Refining a minibinder against the flagellar chaperone FliS

The binder covers a mostly helical surface of FliS, a bacterial flagellar secretion chaperone. Leucines, an isoleucine and a methionine form a nonpolar strip there, with glutamates and arginines around it. The binder, 93 residues long, lays its second and third helices across this surface.

Target sequence: MFEPQEGYDAYQFAATQAKAASADPHQLVLMLMDGLLDEIARAEGHILARQYERKGQSINKCLQILGGLDSALDMDKGGELASNLHRLYDYCGQRLFEISVANDVAGFAEVRRILLELKEGWEAMARHPR

Starting binder sequence: DVDEIIKELKDALKEVNEEIKKLEKELEENDDDDDDIEYIILILEFLRITIRIAIRIYQEYKKNGVVPEYLILLYMFFAQVVTYLYREFKASQ

The two are predicted to dock like this:
């Protein structure tokens, strides 16, 4: 009797091993940055559509992603670089909270600009891994 | 003079962009993966970001008489990355 999992299991195992062995912290940060930018765009759309409960949910997700990025900083080894990144993440979180309270759609441009500059730096690191 | 500083920064940005394109072409034409060329490109890419932020800082100052704190934070971070990468490159030579 043919087992339904034979070819599937071998493929799945190889894919899992490749993913675990090739985990790139720069790519993980980029994925979180993209998710953050997507949630900002959703929050903006929700404000424009007067969907304030959904906007609050999107802002909460933004803050969770920022918290994850911030908690991943190695303050002991990163020194002043990690401290400056923490200040940038903290600023973004504070601004997003203020924007959400005021429904200040124009305020998202500032936060988006910060994140796009940081993303460009992480993209450069990912293109030129050491 | 703010206008002259902005012009000098835009000229520097153009030079950095041209050098990146030159090195990228050199890397493509050589099948030999030159780790030094890739690292220099990385330094230049961060320098490009740093110069772009500096231009924005002076433009904001010219327009509004003040510079938003987030631009200073961005500049400090990227300038420090450039300094770190350059020092690591020199140490490896």
């Amino acid at each position: 009797m043919f087992e339904p999992q034979e070819g599937y299991d071998a493929y799945q195992f190889a894919a899992t091993q490749a993913k675990a062995a090739s985990a790139d912290p720069h790519q993980l940060v980029l994925m979180l940055m993209d998710g953050l930018l997507d949630e900002i765009a959703r929050a903006e759309g929700h404000i424009l559509a007067r969907q304030y409960e959904r906007k609050g949910q999107s802002i909460n997700k933004c803050l969770q992603i920022l918290g994850g990025l911030d908690s991943a900083l190695d303050m002991d080894k990163g020194g002043e670089l990690a401290s400056n990144l923490h200040r940038l993440y903290d600023y973004c979180g504070q601004r997003l909270f203020e924007i959400s309270v005021a429904n200040d759609v124009a305020g998202f441009a500032e936060v988006r600009r910060i994140l796009l500059e940081l993303k460009e730096g992480w993209e450069a690191m990912a293109r030129h891994p050491r | 003079d703010v206008d002259e500083i902005i012009k000098e920064l835009k000229d520097a940005l153009k030079e950095v962009n041209e050098e990146i394109k030159k090195l990228e072409k050199e890397l493509e034409e050589n099948d030999d993966d030159d780790d030094d060329i890739e690292y220099i490109i990385l330094i230049l890419e961060f320098l490009r970001i740093t110069i772009r932020i500096a231009i924005r800082i002076y433009q904001e100052y010219k327009k509004n008489g003040v510079v938003p704190e987030y631009l200073i934070l961005l500049y400090m971070f990227f300038a420090q990355v450039v300094t770190y990468l350059y020092r690591e490159f020199k140490a490896s030579q």

At the start, the binder's second helix meets the target from Arg113 to Arg130, while its third helix touches the stretches from Glu80 to Tyr91 and from Glu110 to Leu118. Every structure here is computed rather than measured, as is every verdict on whether a change helps, harms or maintains binding. Each candidate is made from the best design so far and compared with it, and replacements always refer to the binder.

The first candidate combines p.Glu45Trp, p.Glu69Asp and p.Val81Leu. Binder Glu45 rests on the target's Ala124 and forms a salt bridge with Arg127, binder Val81 touches the target's Leu81, and binder Glu69 has no consistent partner. The candidate is far less likely to bind, by the model, and is dropped. No reliable bound arrangement emerges. Trading a charge pair for a bulky ring may be costly, but the replacements cannot be judged separately.

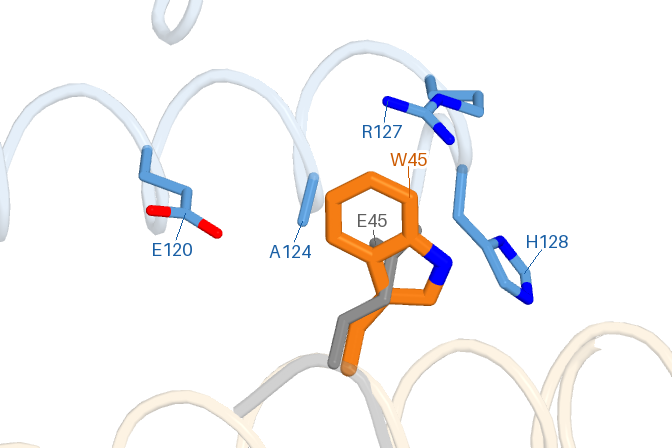
The p.Glu45Trp site beside target Ala124, Arg127 and His128, with the old side chain gray, the new one orange and target residues blue. Here and below, any dashes link polar atoms that lie close in one sampled model; some don't hold up in repeat predictions, and the text doesn't count them.

Next, p.Leu74Phe alters a third-helix leucine that sits against the target's Leu88, Ile114 and Glu117. It underperforms badly in silico, and the model cannot place the binder with confidence. Both residues are nonpolar, so the likely problem is shape: a rigid ring may not fit where a branched leucine does.

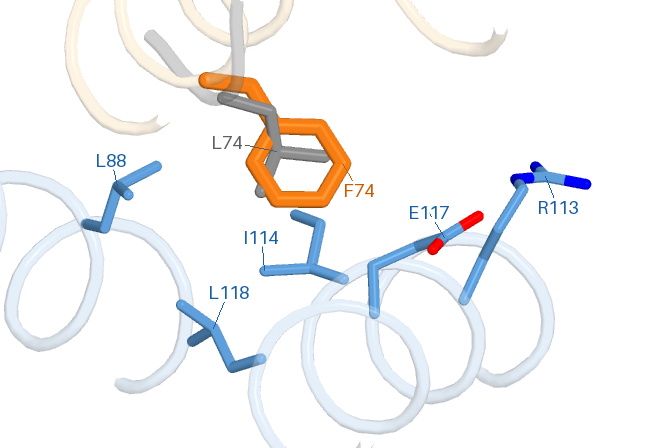
The p.Leu74Phe site among target Leu88, Ile114, Glu117 and Leu118.

Another candidate carries p.Glu45Asp, p.Met76Leu and p.Phe77Gln. Binder Glu45 meets the target's Ala124 and Arg127, Met76 only grazes target Asn84 and Arg87, and Phe77 lies against target Asn84, Leu85, Leu88 and Leu118. By the model, binding becomes much less likely. Asp45 keeps the salt bridge but leaves Ala124, and Leu76 brushes Asn84. Gln77 hydrogen-bonds to the backbone of Leu85 and still touches Leu85 and Leu88, but no longer Leu118. A polar amide is plausibly a poor substitute for a ring among leucines, though it may not be the only cause.

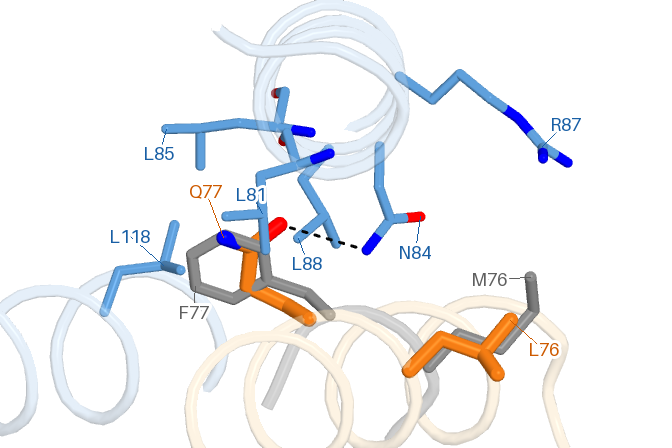
The p.Phe77Gln and p.Met76Leu sites near target Asn84, Leu85, Arg87, Leu88 and Leu118.

With p.Leu73Phe, the change falls on a leucine lying against the target's Arg87 and Leu88. This candidate underperforms in silico, so the starting design stays. The ring keeps Arg87 but loses Leu88, while binder Asp35 gains a backbone hydrogen bond to target Arg130. Leucine seems better shaped to reach the nonpolar strip.

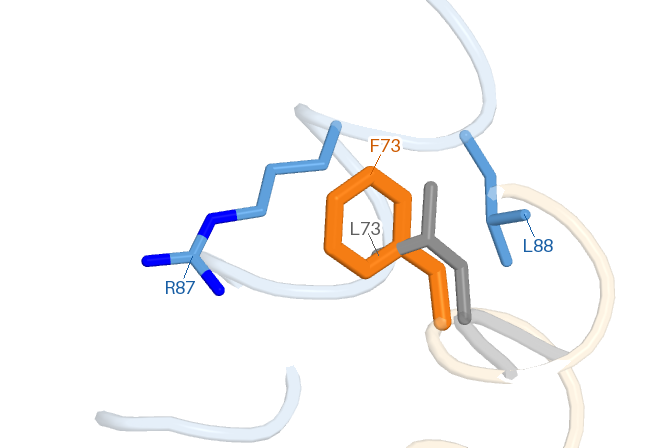
The p.Leu73Phe site beside target Arg87 and Leu88.

The pair p.Phe77Glu and p.Phe78Leu changes adjacent rings, the first among the target's Leu85, Leu88 and Leu118, the second on its Glu117 and Leu118. The result is far less likely to bind, by the model, and has no dependable placement. Burying a carboxylate among leucines would cost it its surrounding water, a likely penalty, although the smaller residue at 78 may contribute.

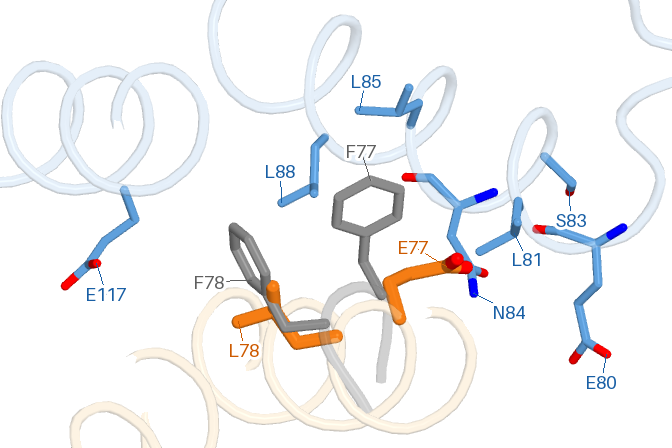
The p.Phe77Glu and p.Phe78Leu variant laid onto the earlier design's pose, near target Leu81, Leu85, Leu88 and Glu117.

In the following candidate, p.Phe46Val accompanies p.Leu74Tyr. Binder Phe46 covers the target's Gly121 and Met125, and Leu74 contacts target Leu88, Ile114 and Glu117. In silico it underperforms by a wide margin, with no trustworthy complex. A ring at 74 was damaging on its own, so tyrosine could be explanation enough, leaving the effect of valine unknown.

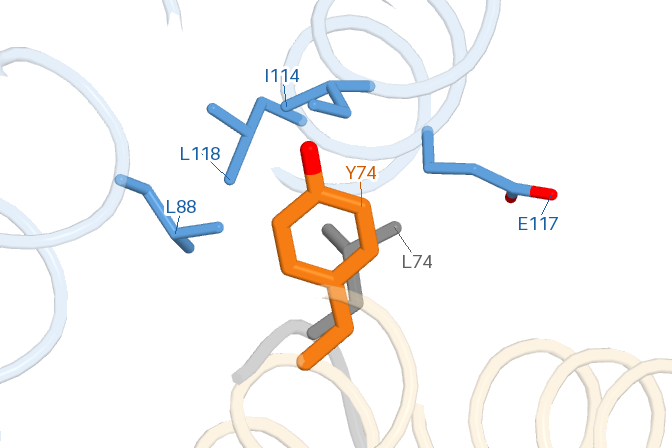
The p.Leu74Tyr site laid onto the earlier design's pose, among target Leu88, Ile114, Glu117 and Leu118.

The replacement p.Met76Glu changes the third-helix methionine that skims the target's Asn84 and Arg87. This candidate is more likely to bind, by the model, and becomes the best design so far. Glu76 forms a salt bridge with Arg87. The gain probably comes from giving a loosely engaged edge position a charge opposite to its neighbor's.

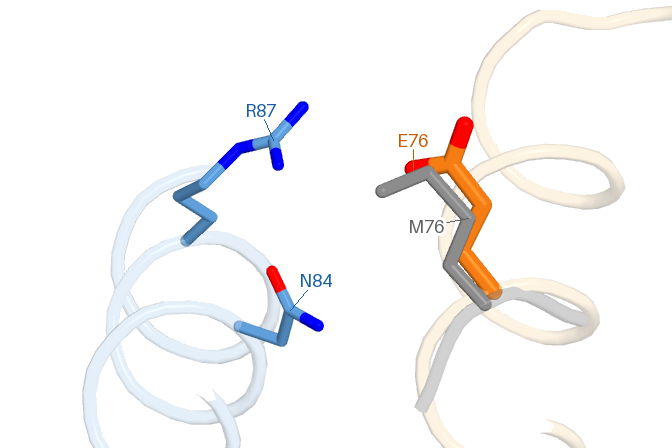
The p.Met76Glu site beside target Asn84 and Arg87.

On that background, p.Leu42Arg alters a second-helix leucine nestled against the target's Ala124, Met125 and His128. It underperforms heavily in silico. Arg42 hydrogen-bonds to the backbone of His128 but gives up the leucine's packing, and binder Tyr39 and Ile41 lose target Arg130 and His128, respectively. A long charged chain apparently unsettles this end of the interface.

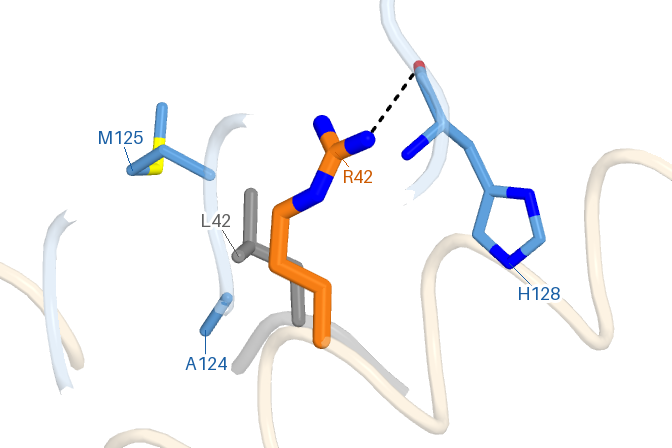
The p.Leu42Arg site beside target Ala124, Met125 and His128.

A further candidate joins p.Glu45Asp, p.Arg52Gln and p.Glu76Ala. All three old residues form salt bridges to the target: Glu45 with Arg127, Arg52 with Glu117 and Glu120, and Glu76 with Arg87. Glu45 also touches Ala124 and now hydrogen-bonds to His128. The model finds this candidate much less likely to bind and offers no convincing placement. Removing charges at 52 and 76 while shortening the acid at 45 probably strips away too much electrostatic pairing, with each share unknown.

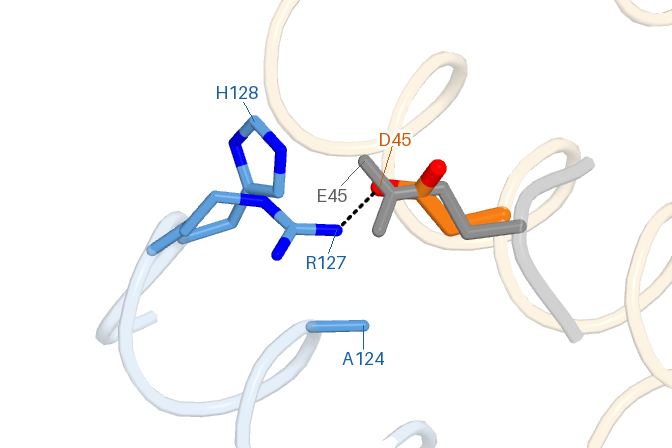
The p.Glu45Asp site beside target Ala124, Arg127 and His128.

Then come p.Glu38Thr, p.Leu42Phe and p.Leu74Gln together. Binder Glu38 just reaches the target's Arg127 and His128, Leu42 sits on target Ala124, Met125 and His128, and Leu74 on target Leu88, Ile114 and Glu117. The candidate underperforms severely in silico, and its position on the target is uncertain. Both leucines have already proved sensitive, so extra bulk at 42 or polarity at 74 could be responsible.

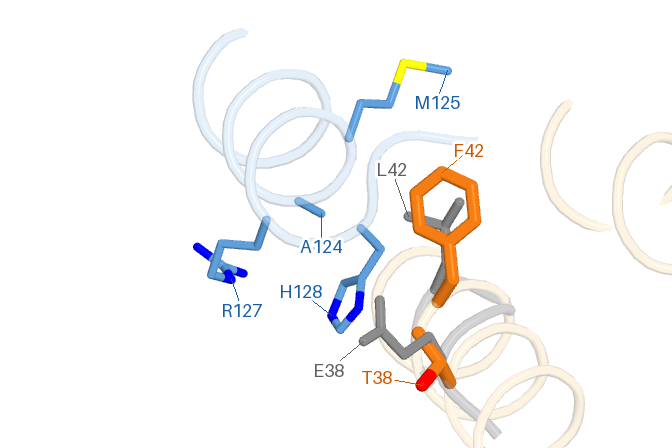
The p.Leu42Phe and p.Glu38Thr sites near target Ala124, Met125, Arg127 and His128.

The combination of p.Glu45Gln and p.Leu74Ala changes the glutamate that meets the target's Ala124, Arg127 and His128, and the leucine between its Leu88 and Ile114. Binding is far less likely, by the model. Neutral Gln45 keeps only Ala124, Ala74 scarcely reaches Leu88, and binder Leu73 and Phe77 lose Leu88 too. The lost charge pair and a probable hollow in the core could both matter.

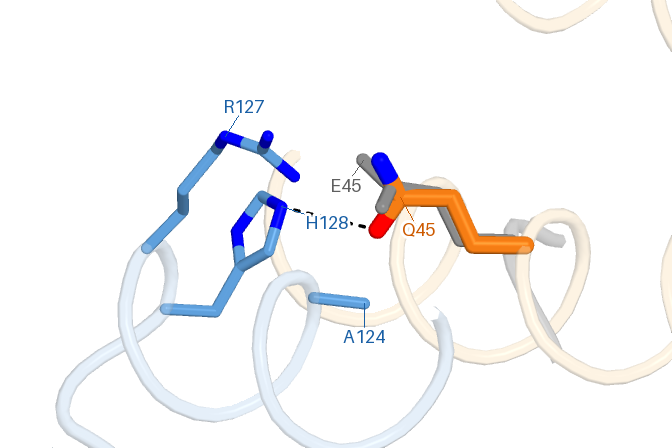
The p.Glu45Gln site beside target Ala124, Arg127 and His128.

Next are p.Tyr70Val and p.Tyr84Glu, both in the third helix. Binder Tyr70 lies on the target's Tyr91, Glu110 and Ile114, and binder Tyr84 on the target's Leu81. This candidate outperforms the best design so far in silico and takes its place. Val70 keeps Tyr91 and Ile114, Glu84 only grazes Leu81, and the salt bridge from binder Glu76 to target Arg87 disappears. These thinner contacts do not explain the improvement.

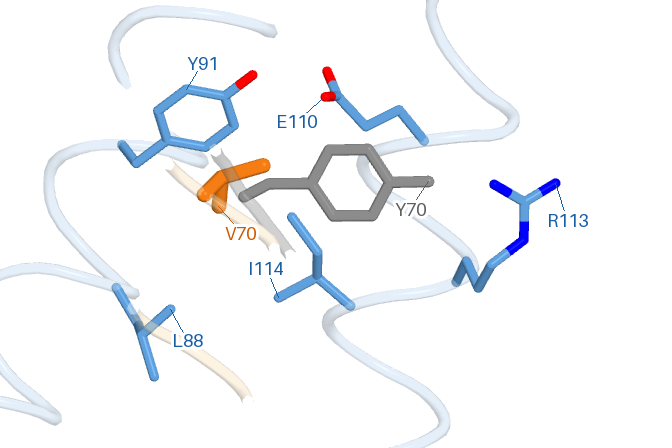
The p.Tyr70Val site among target Tyr91, Glu110, Arg113 and Ile114.

The reversal p.Val70Tyr changes only the valine touching the target's Tyr91 and Ile114. It is about equally likely to bind, by the model, so the valine design stays. Tyrosine adds contact with target Glu110 and Arg113, including a hydrogen bond to the latter, and binder Glu76 regains its salt bridge. More contacts evidently need not improve a prediction. Since either residue serves at 70, the preceding gain probably came from p.Tyr84Glu.

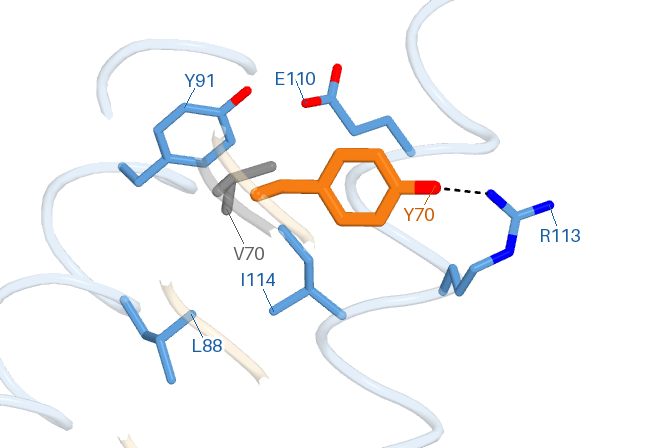
The p.Val70Tyr site among target Tyr91, Glu110, Arg113 and Ile114.

Another candidate brings p.Glu38Leu, p.Leu73Glu and p.Phe78Met. Binder Glu38 brushes the target's His128, Leu73 lies on target Arg87 and Leu88, and Phe78 on target Glu117 and Leu118. It underperforms greatly in silico. Leu38 and Met78 keep the same partners, but Glu73 hardly touches its own and forms no salt bridge with Arg87. Binder Ile41 and Val81 also lose their target contacts. Weaker packing at 73 is a reasonable suspect, though it is not isolated here.

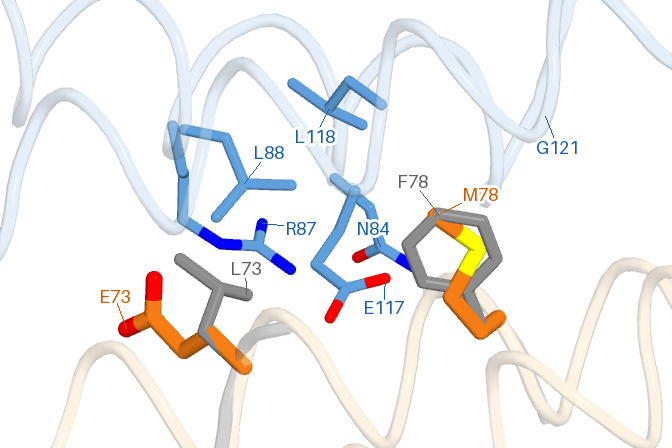
The p.Phe78Met and p.Leu73Glu sites near target Arg87, Leu88, Glu117 and Leu118.

Now p.Phe46Gln, p.Val70Tyr and p.Val81Leu arrive together. Binder Phe46 covers the target's Gly121 and Met125, Val70 touches target Tyr91 and Ile114, and Val81 meets target Leu81. The candidate is more likely to bind, by the model, and all three replacements are carried forward. Gln46 hydrogen-bonds to the backbone of Gly121, which has no side chain to shield it. Tyr70 again reaches Glu110 and Arg113, the new leucine keeps the valine's partner, and binder Glu69 and Leu73 gain target Tyr91. Tyrosine alone made little difference, which points toward 46, 81 or the combination.

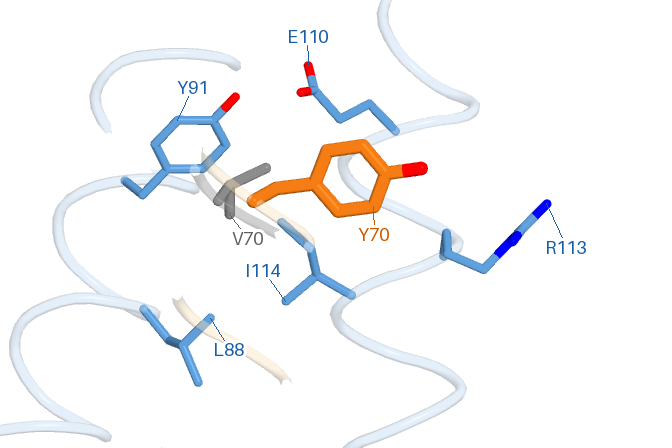
The p.Val70Tyr site with target Leu88, Tyr91, Glu110, Arg113 and Ile114.

The replacements p.Glu45Tyr and p.Phe78Lys change the glutamate paired with the target's Arg127 and the ring now lying on its Glu117, Leu118 and Gly121. In silico, this candidate underperforms sharply. Tyr45 finds no lasting partner, and Lys78 forms a salt bridge and a backbone hydrogen bond with Glu117 but leaves Leu118 and Gly121. The binder shifts, pulling its Leu42 off target Met125 and His128. The new polar contacts apparently cannot repay what is lost.

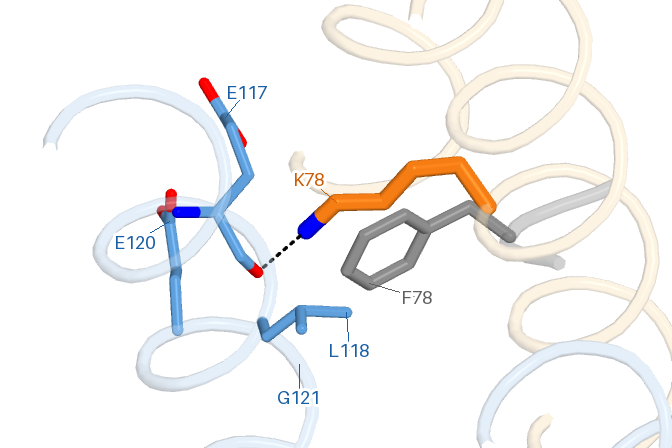
The p.Phe78Lys site among target Glu117, Leu118, Glu120 and Gly121.

A candidate with p.Glu76Met and p.Phe77Lys alters neighboring residues. Binder Glu76 pairs with the target's Arg87 and makes a backbone hydrogen bond with Asn84, while Phe77 lies among target Leu81, Asn84, Leu85, Leu88, Leu118 and Trp122. By the model, it is much less likely to bind. Met76 merely skims Asn84, and Lys77 keeps the ring's partners except Trp122. Similar contacts can hide different chemistry: a positive charge among leucines is probably costly, on top of undoing the helpful replacement at 76.

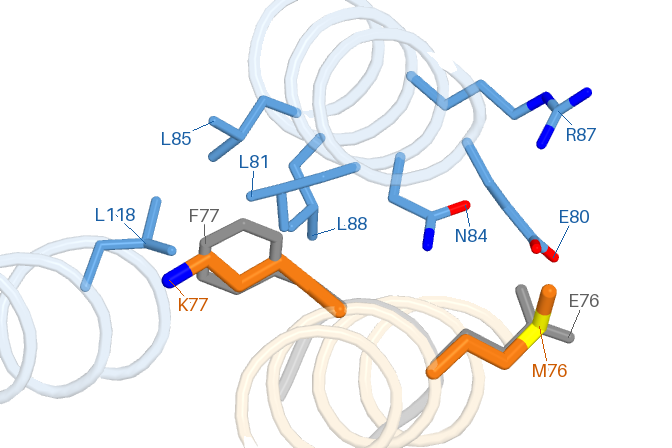
The p.Phe77Lys and p.Glu76Met sites near target Asn84, Leu85, Arg87, Leu88 and Leu118.

The best design overall therefore differs from the start by p.Phe46Gln, p.Met76Glu, p.Val81Leu and p.Tyr84Glu, with tyrosine restored at 70. It far outperforms the starting design in silico, and its interface is predicted with confidence.

Final binder sequence: DVDEIIKELKDALKEVNEEIKKLEKELEENDDDDDDIEYIILILEQLRITIRIAIRIYQEYKKNGVVPEYLILLYEFFAQLVTELYREFKASQ

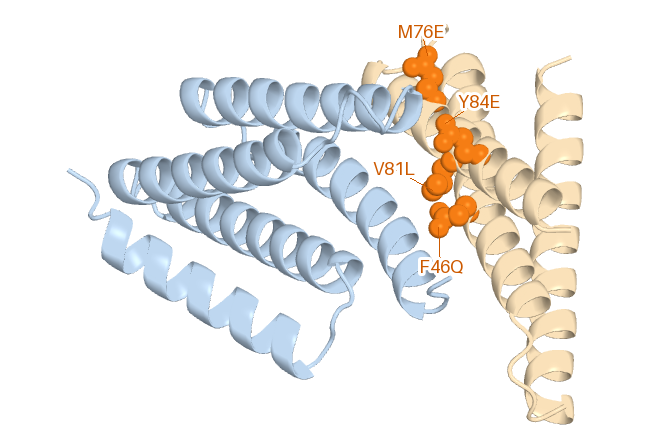
The whole final complex, with the target pale blue, the binder pale orange and side chains that differ from the start as orange spheres.

For this target, the predictions favor a closely fitted nonpolar core. Binder Leu73, Leu74, Phe77 and Phe78 cover the target's Leu85, Leu88, Ile114 and Leu118, while binder Leu42 holds target Ala124, Met125 and His128. The evidence is most direct for the leucines, each tested alone, and comes from combined replacements for the phenylalanines.

Around that core, the predictions favor complementary charges, with binder Glu45 facing target Arg127, Arg52 facing target Glu117 and Glu120, and Glu76 facing target Arg87. Only the last has its benefit isolated. Binder position 70 accepts valine or tyrosine, glutamate appears preferable to tyrosine at 84, and glutamine at 46 with leucine at 81 is favored in combination. The changes to avoid, by the model, are rings at 73 or 74, a small or polar residue at 74, loss of the glutamate at 45, and charged or polar side chains in the nonpolar core, even when they offer a new hydrogen bond or salt bridge.